Scientist: The target is the phosphocarrier protein HPr from Lachnospiraceae: MKQFDFVVQASVGIHARPAMQLVNLTRKFQSNIKLSYNGNSANAKNIVSVLMLRANQGAEVVFLINGPDEEEAYKQLQEFCETNL

The starting antibody Fv is: VH: QVQLVQSGAEVKKPGASVKVSCKASGYNFTKFLLNWMRQAPGQGLEWMGWIVPAIGEATYADKFQGRVTFTLDTSISTAYMELSRLRSDDTAVYYCARGDEDVLVLVFAYWGQGTLVTVSS VL: DVVMTQSPLSLPVTLGQPASISCRSSQSYLLTGGDNDLHWYLQKPGQSPQLLIYLVSNRASGVPDRFSGSGSGTDFTLKISRVEAEDVGVYYCMQTFSFPFTFGQGTKLEIK

In silico complex, binder last:
Amino acid sequence: MKQFDFVVQASVGIHARPAMQLVNLTRKFQSNIKLSYNGNSANAKNIVSVLMLRANQGAEVVFLINGPDEEEAYKQLQEFCETNL
Amino acid sequence: QVQLVQSGAEVKKPGASVKVSCKASGYNFTKFLLNWMRQAPGQGLEWMGWIVPAIGEATYADKFQGRVTFTLDTSISTAYMELSRLRSDDTAVYYCARGDEDVLVLVFAYWGQGTLVTVSS
Amino acid sequence: DVVMTQSPLSLPVTLGQPASISCRSSQSYLLTGGDNDLHWYLQKPGQSPQLLIYLVSNRASGVPDRFSGSGSGTDFTLKISRVEAEDVGVYYCMQTFSFPFTFGQGTKLEIK
């Protein structure tokens, strides 16, 4: 299991376009990927669940990654967040 | 059995507004995005945007921003698309569509039957 | 906007013969880890579009295996190994890697 926190920098938050981009990335991994914000959690491979988090700019989110490719998912998700969120 | 049933054809004058309904059945209405597309006569398809029924938030393609509004009545599992300040080039068949749960991807697996909107002076 | 360009726009095919449709995107979207968000729809005469192929090469439920998709980068192809009468209609590719989602202009397949 791998876990990291991230503070959303994107002005629109994890909404429409960033949420689409995130789901396009997470679908590449076999690992379960969970995104949590403010006591709620989402399957990060499900765009409706991600959008329902309402994680705006400044939101502190937590990724939980568990599965056979969790190390690679962890690295790529951290890079994605730094570059796109 | 998933179904999306749209309202009937409309004829409008330039400058008017139109509101197309899309009634969903056979699934949990709040679990999926609903997308709106249009197709001008003899032409291809154009994505207009989507709405998230669970939270009532819509995303619009930039071309339609400011003229289109997506709304919902969740008590009857119905989505609406309203397009204002109509022009003759808004003449098209308008479609609602839903994604597929199993693929976890933004594809349109289920389509309404389409609603012809004709804008003529 | 990403422009999707299909070729040919008109495709007359003899029944039982193969068919091939090309789709090219004006850009490749590599920043989000992929450019594989390319899908194909069939619109039969008088009907709504129906999903045929998703994520380049996966057949939607109920789609015969004579349909196959391939491609990467900016170039994608839909193939029908043996065209049947029920395959008549307009084929559209669509990208979902960039907003707004955009469709190709369509390829009308007809039996000659």
């Amino acid at each position: 299991m791998k876990q990291f926190d991230f503070v959303v920098q994107a002005s629109v938050g994890i909404h429409a376009r960033p949420a689409m981009q995130l789901v396009n990335l997470t679908r590449k991994f076999q690992s379960n990927i969970k995104l949590s914000y403010n006591g709620n959690s989402a399957n990060a491979k499900n765009i409706v669940s991600v959008l329902m988090l309402r994680a705006n700019q400044g939101a502190e989110v937590v990724f939980l990654i568990n599965g056979p490719d969790e190390e690679e998912a962890y690295k790529q998700l951290q890079e994605f967040c730094e570059t796109n969120l | 059995q998933v179904q999306l049933v749209q309202s009937g054809a409309e004829v409008k004058k330039p400058g008017a507004s139109v509101k197309v309904s899309c009634k969903a059945s056979g699934y949990n209405f709040t679990k999926f995005l609903l997308n709106w597309m249009r197709q001008a006569p003899g032409q291809g398809l154009e994505w207009m945007g989507w709405i998230v029924p669970a939270i009532g938030e819509a995303t619009y393609a930039d071309k339609f921003q400011g003229r289109v509004t997506f709304t919902l009545d969740t008590s009857i599992s119905t989505a609406y698309m309203e397009l204002s300040r109509l022009r003759s080039d808004d003449t098209a068949v308008y479609y609602c569509a839903r994604g597929d749960e199993d693929v976890l991807v933004l594809v349109f697996a289920y389509w309404g039957q389409g609603t012809l909107v004709t804008v003529s002076s | 906007d990403v422009v999707m360009t299909q070729s040919p726009l008109s495709l007359p095919v003899t029944l039982g013969q193969p068919a091939s449709i090309s789709c090219r995107s004006s850009q490749s979207y590599l920043l989000t880890g992929g450019d594989n968000d390319l899908h194909w729809y069939l619109q039969k005469p008088g009907q709504s579009p129906q999903l045929l192929i998703y994520l380049v090469s996966n057949r939607a439920s109920g789609v015969p295996d004579r349909f196959s998709g391939s491609g990467s980068g900016t170039d994608f192809t839909l193939k029908i190994s043996r065209v049947e009468a029920e395959d008549v209609g307009v084929y559209y590719c669509m990208q979902t890697f960039s907003f707004p989602f955009t469709f190709g202009q369509g390829t009308k397949l007809e039996i000659k």

Where do they meet?

Colleague: Mostly on HPr's helices. The heavy chain (HC) covers hydrophobic Ile47, Val48, Leu51 and Met52, while the light chain (LC) meets Ala16, Arg17, Met20, Gln21 and Arg27. Antibody residues carry HC or LC and are numbered sequentially along each chain; all others are HPr's. Every structure and binding effect here is computed, not measured.

Scientist: What happens in the first round, with HC leucine 104 to tyrosine and LC phenylalanine 99 to tyrosine?

Colleague: Predicted binding is reduced. Originally, HC Leu104 rests against Lys45 and hydrogen-bonds to Arg27 through backbone, while LC Phe99 covers Ala16, Arg17 and Met20. The variant cannot be placed reliably, so neither substitution can be singled out.

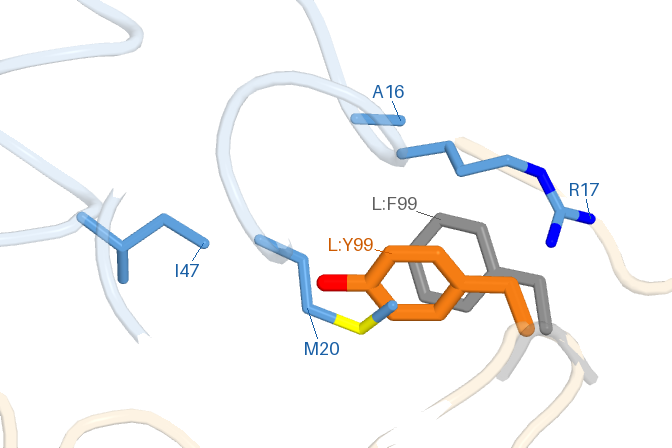
LC phenylalanine 99 (gray) to tyrosine (orange), overlaid on the earlier pose beside HPr's Ala16, Arg17 and Met20 (blue). Here and below, any dashes link polar atoms that lie close in one sampled model; the text follows the consensus of the predictions, so the two can differ.

Scientist: And LC phenylalanine 97 to asparagine, in CDR-L3?

Colleague: It comes out behind the start in the prediction. The ring only grazes Met20 and Asn24, yet the variant's pose is uncertain. Perhaps a hydrophobic side chain supports this loop.

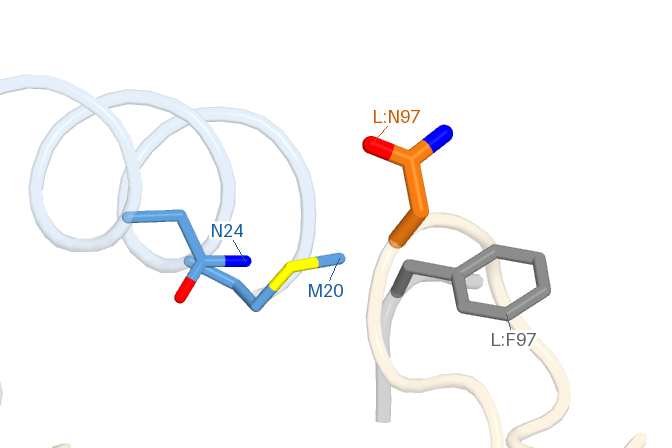
LC phenylalanine 97 to asparagine, near Met20 and Asn24.

Scientist: What about LC threonine 96 to serine with LC serine 98 to aspartate?

Colleague: The pair is predicted to strengthen binding and becomes the current lead. Both old residues merely brush HPr. Now LC Ser96 makes a backbone hydrogen bond with Asn24, and LC Asp98 forms a salt bridge with positively charged Arg17. Either could explain the gain.

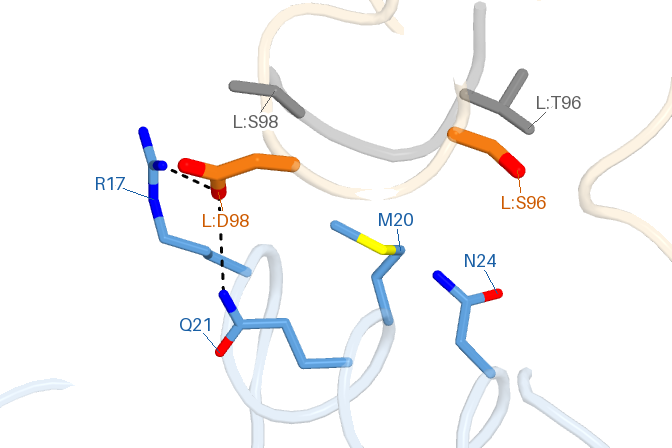
LC threonine 96 to serine and serine 98 to aspartate, near Arg17 and Asn24.

Scientist: Next, LC phenylalanine 97 to glutamine and LC aspartate 98 to tryptophan?

Colleague: Predicted binding is greatly reduced, with no dependable pose. Tryptophan cannot keep the salt bridge to Arg17, and glutamine puts a polar group at LC 97. Both may contribute.

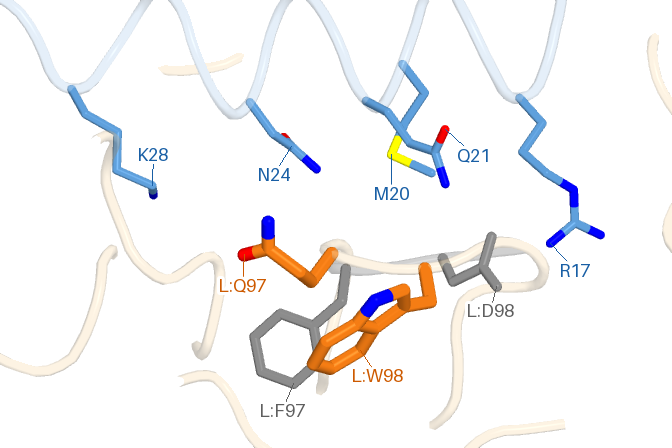
LC phenylalanine 97 to glutamine and aspartate 98 to tryptophan, overlaid on the earlier pose near Arg17 and Asn24.

Scientist: And LC phenylalanine 97 to isoleucine?

Colleague: Predicted binding is essentially unchanged, so phenylalanine stays. Isoleucine skims Met20 and Asn24 just as the ring does, suggesting that hydrophobicity matters more here than aromaticity.

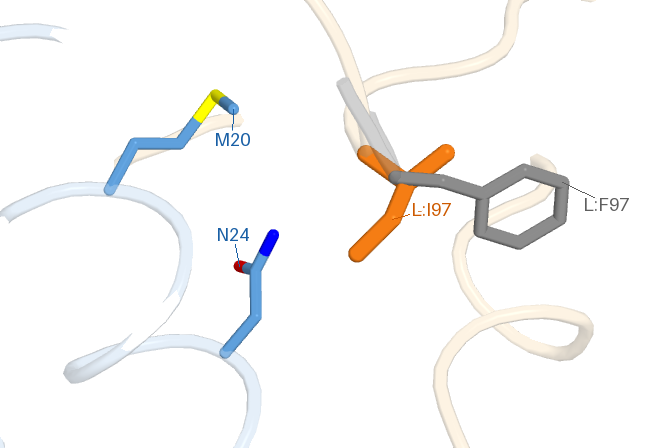
LC phenylalanine 97 to isoleucine, near Met20 and Asn24.

Scientist: How does LC serine 96 to phenylalanine fare?

Colleague: It is predicted to weaken binding. The hydrogen bond with Asn24 disappears, and the ring finds little contact in exchange. A small residue probably lets the backbone approach.

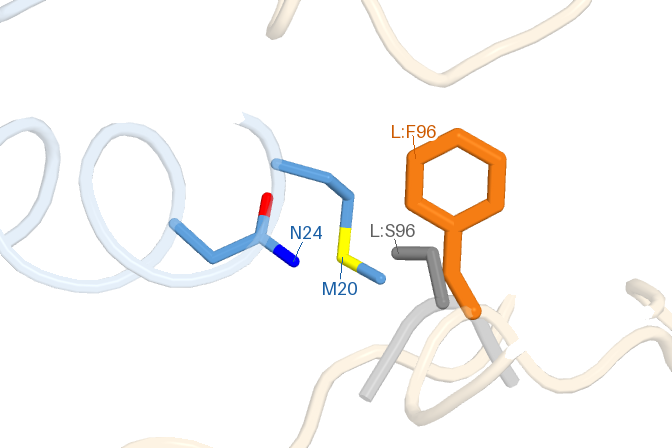
LC serine 96 to phenylalanine, beside Met20 and Asn24.

Scientist: What of LC serine 96 to aspartate plus LC phenylalanine 99 to asparagine?

Colleague: That comes out far behind in the prediction. It replaces both the residue bonded to Asn24 and the ring covering Ala16, Arg17 and Met20. Lost hydrophobic packing is plausible, but there is no trustworthy pose to confirm it.

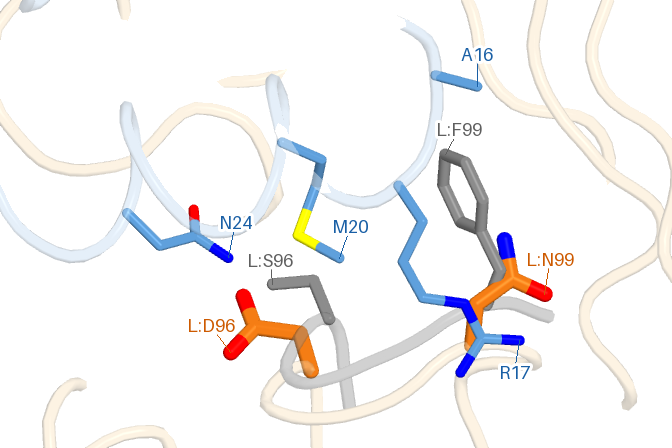
LC serine 96 to aspartate and phenylalanine 99 to asparagine, near Ala16, Arg17, Met20 and Asn24.

Scientist: Then LC aspartate 37 to tryptophan, LC phenylalanine 97 to histidine and LC aspartate 98 to tyrosine?

Colleague: Predicted binding is reduced. The antibody shifts, and LC 37 trades a hydrogen bond with Asn24 for packing against Arg27. Neither LC His97 nor LC Tyr98 keeps a stable contact, so the Arg17 salt bridge is gone.

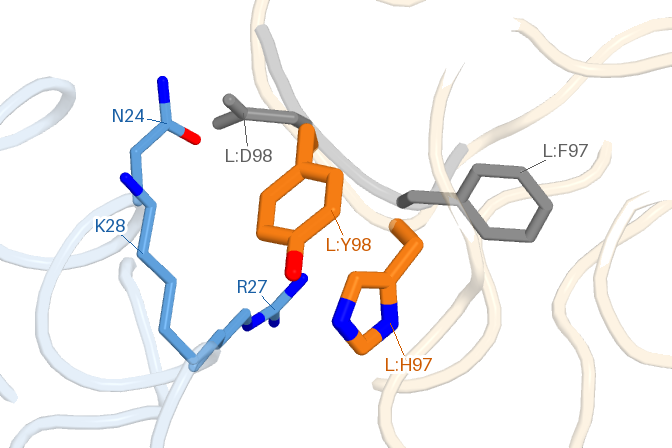
LC phenylalanine 97 to histidine and aspartate 98 to tyrosine, near Asn24, Arg27 and Lys28, with the old binder overlaid on the new pose.

Scientist: And HC alanine 54 to glycine with HC aspartate 102 to asparagine?

Colleague: They come out about level in the prediction and are not kept. Glycine loses alanine's methyl contact with Met52, apparently at little cost, while HC 102 has no lasting contact either way.

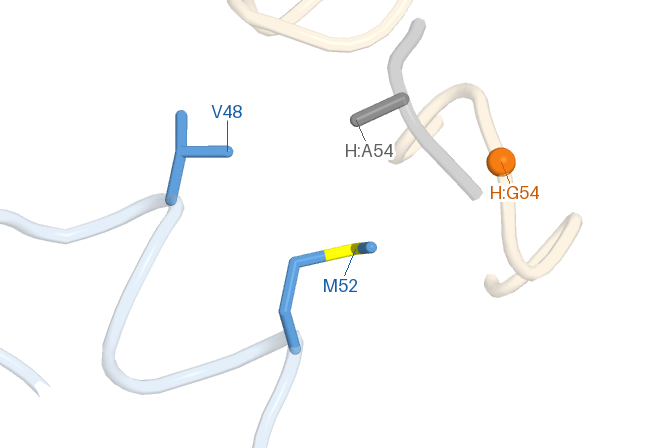
HC alanine 54 to glycine, near Val48 and Met52.

Scientist: What about HC isoleucine 55 to glutamate, LC aspartate 37 to threonine and LC phenylalanine 101 to lysine?

Colleague: Together they are predicted to weaken binding sharply. HC Glu55 gains a salt bridge with Arg54 but leaves Leu51, LC Thr37 loses the Asn24 hydrogen bond, and the pose moves. LC Lys101 still touches Met20, where a charge is probably unwelcome.

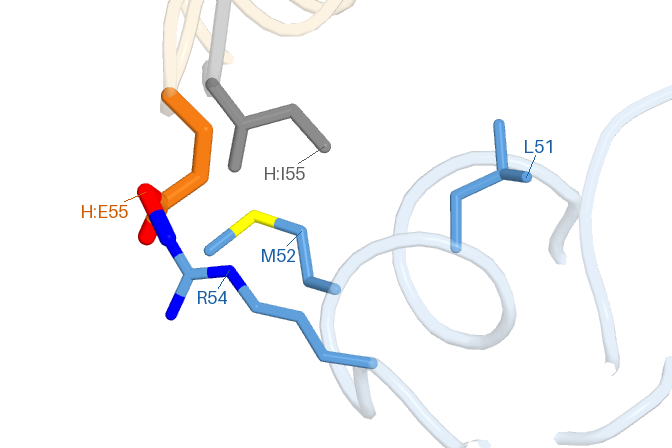
HC isoleucine 55 to glutamate, near Leu51, Met52 and Arg54.

Scientist: This round has HC leucine 106 to methionine, LC leucine 31 to valine and LC asparagine 36 to aspartate. The result?

Colleague: Predicted binding is improved, and all three enter the current lead. LC 36 goes from grazing Lys28 to salt bridges with Arg27 and Lys28, complementing that basic patch. HC 106 moves from Met20 to Ile47, and LC Val31 just reaches Leu25. The charge pairing is a likely contributor, though it is not isolated.

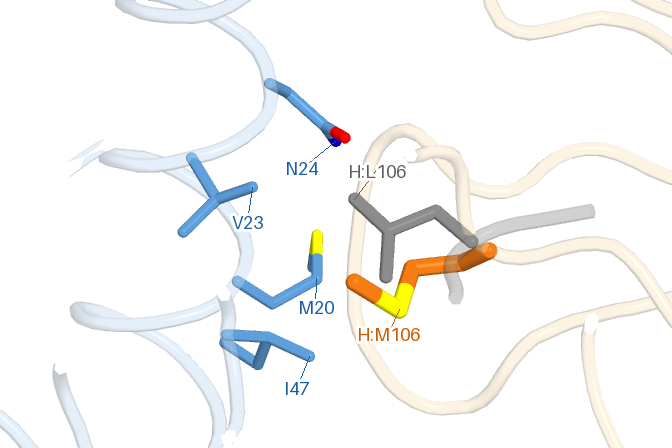
HC leucine 106 to methionine, near Met20 and Ile47.

Scientist: And LC aspartate 37 to phenylalanine alone, in CDR-L1?

Colleague: It comes out ahead in the prediction and is kept. A salt bridge with Arg27 gives way to a ring lying against Asn24 and Arg27. LC Tyr29 gains hydrogen bonds to HPr's backbone, although some HC packing is lost. With LC Asp36 next door, the old charge may be dispensable.

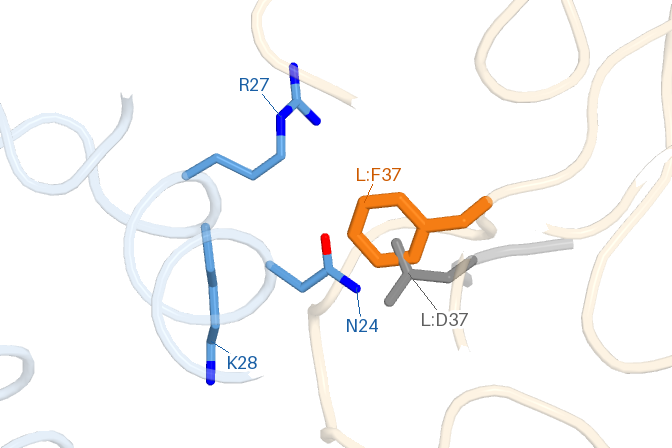
LC aspartate 37 to phenylalanine, beside Asn24, Arg27 and Lys28.

Scientist: How about HC aspartate 102 to asparagine, HC valine 103 to glycine and LC threonine 32 to asparagine?

Colleague: Predicted binding is reduced. LC 32 swaps a backbone hydrogen bond with Lys28 for a bond to Gln76, and LC Tyr29 loses its new bonds. The two HC positions scarcely engage HPr, though glycine might loosen CDR-H3.

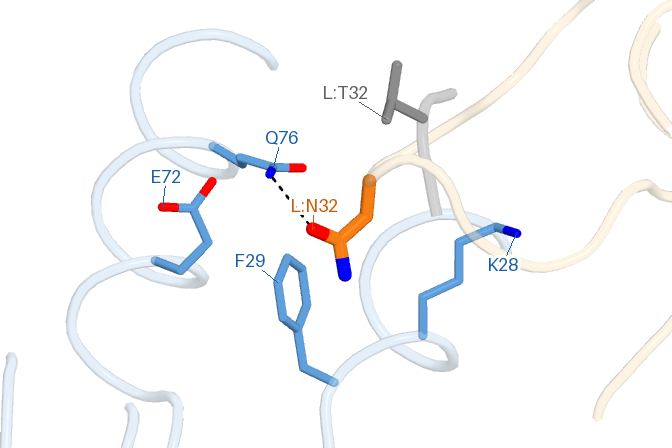
LC threonine 32 to asparagine, near Lys28 and Gln76.

Scientist: And HC leucine 104 to alanine with LC phenylalanine 101 to leucine?

Colleague: This pair is predicted to strengthen binding and joins the current lead. HC Ala104 gives up Lys45 and Asn46, while LC Leu101 keeps Met20. Elsewhere some contacts go, but HC Leu33, HC Ile55 and HC Met106 pick up Ile47, Met52 and Met20, respectively. Smaller side chains may let the hydrophobic surfaces settle together.

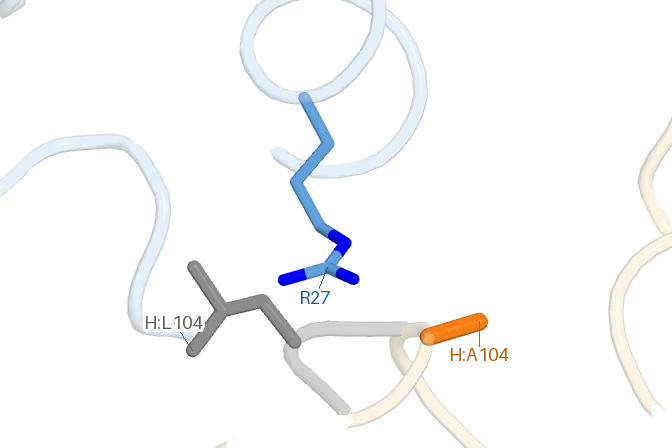
HC leucine 104 to alanine beside Arg27, with the old binder overlaid on the new pose.

Scientist: What about HC phenylalanine 32 to tryptophan and HC alanine 104 to valine?

Colleague: They come out behind in the prediction. Before and after, these positions only brush Val48 and Arg27, respectively, which explains little, though HC Val52 does lose contact with Leu51.

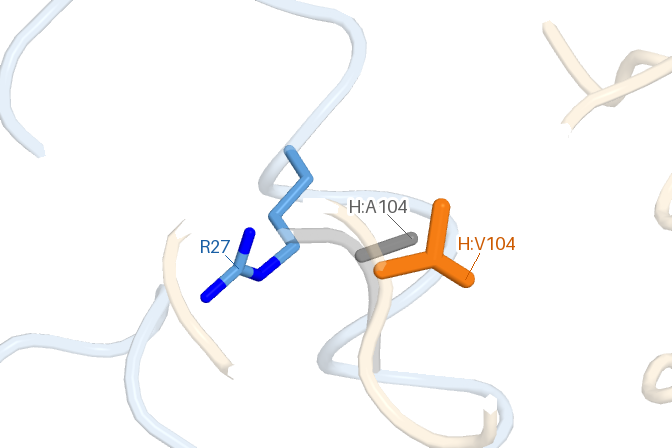
HC alanine 104 to valine, beside Arg27.

Scientist: Which design is best overall?

Colleague: The current lead, carrying HC Ala104 and Met106 with LC Val31, Asp36, Phe37, Ser96, Asp98 and Leu101. Its modelled interface is confident, and its predicted binding is greatly improved over the start: VH: QVQLVQSGAEVKKPGASVKVSCKASGYNFTKFLLNWMRQAPGQGLEWMGWIVPAIGEATYADKFQGRVTFTLDTSISTAYMELSRLRSDDTAVYYCARGDEDVAVMVFAYWGQGTLVTVSS VL: DVVMTQSPLSLPVTLGQPASISCRSSQSYLVTGGDDFLHWYLQKPGQSPQLLIYLVSNRASGVPDRFSGSGSGTDFTLKISRVEAEDVGVYYCMQSFDFPLTFGQGTKLEIK

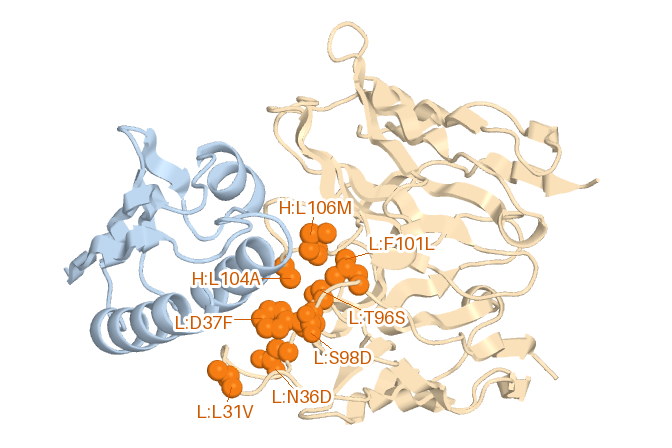
The final complex, with HPr pale blue, the antibody pale orange and substituted side chains as orange spheres.

Scientist: So what does HPr want from a binder?

Colleague: The predictions favor a hydrophobic center. HC Leu33, Trp50, Val52, Ile55 and Val105 cover the patch from Ile47 to Met52, while HC Met106, LC Phe99 and LC Leu101 surround Met20. Around it, they favor acidic residues at LC 98 and LC 36, facing Arg17 and Lys28, phenylalanine at LC 37 and a small residue at LC 96, both beside Asn24, and a hydrophobic one at LC 97.

They disfavor bulk at LC 96 and polarity at LC 97. Less certainly, since those substitutions come in combinations, they also disfavor polar groups at LC 99 or LC 101, aromatics at LC 98 and larger side chains at HC 104.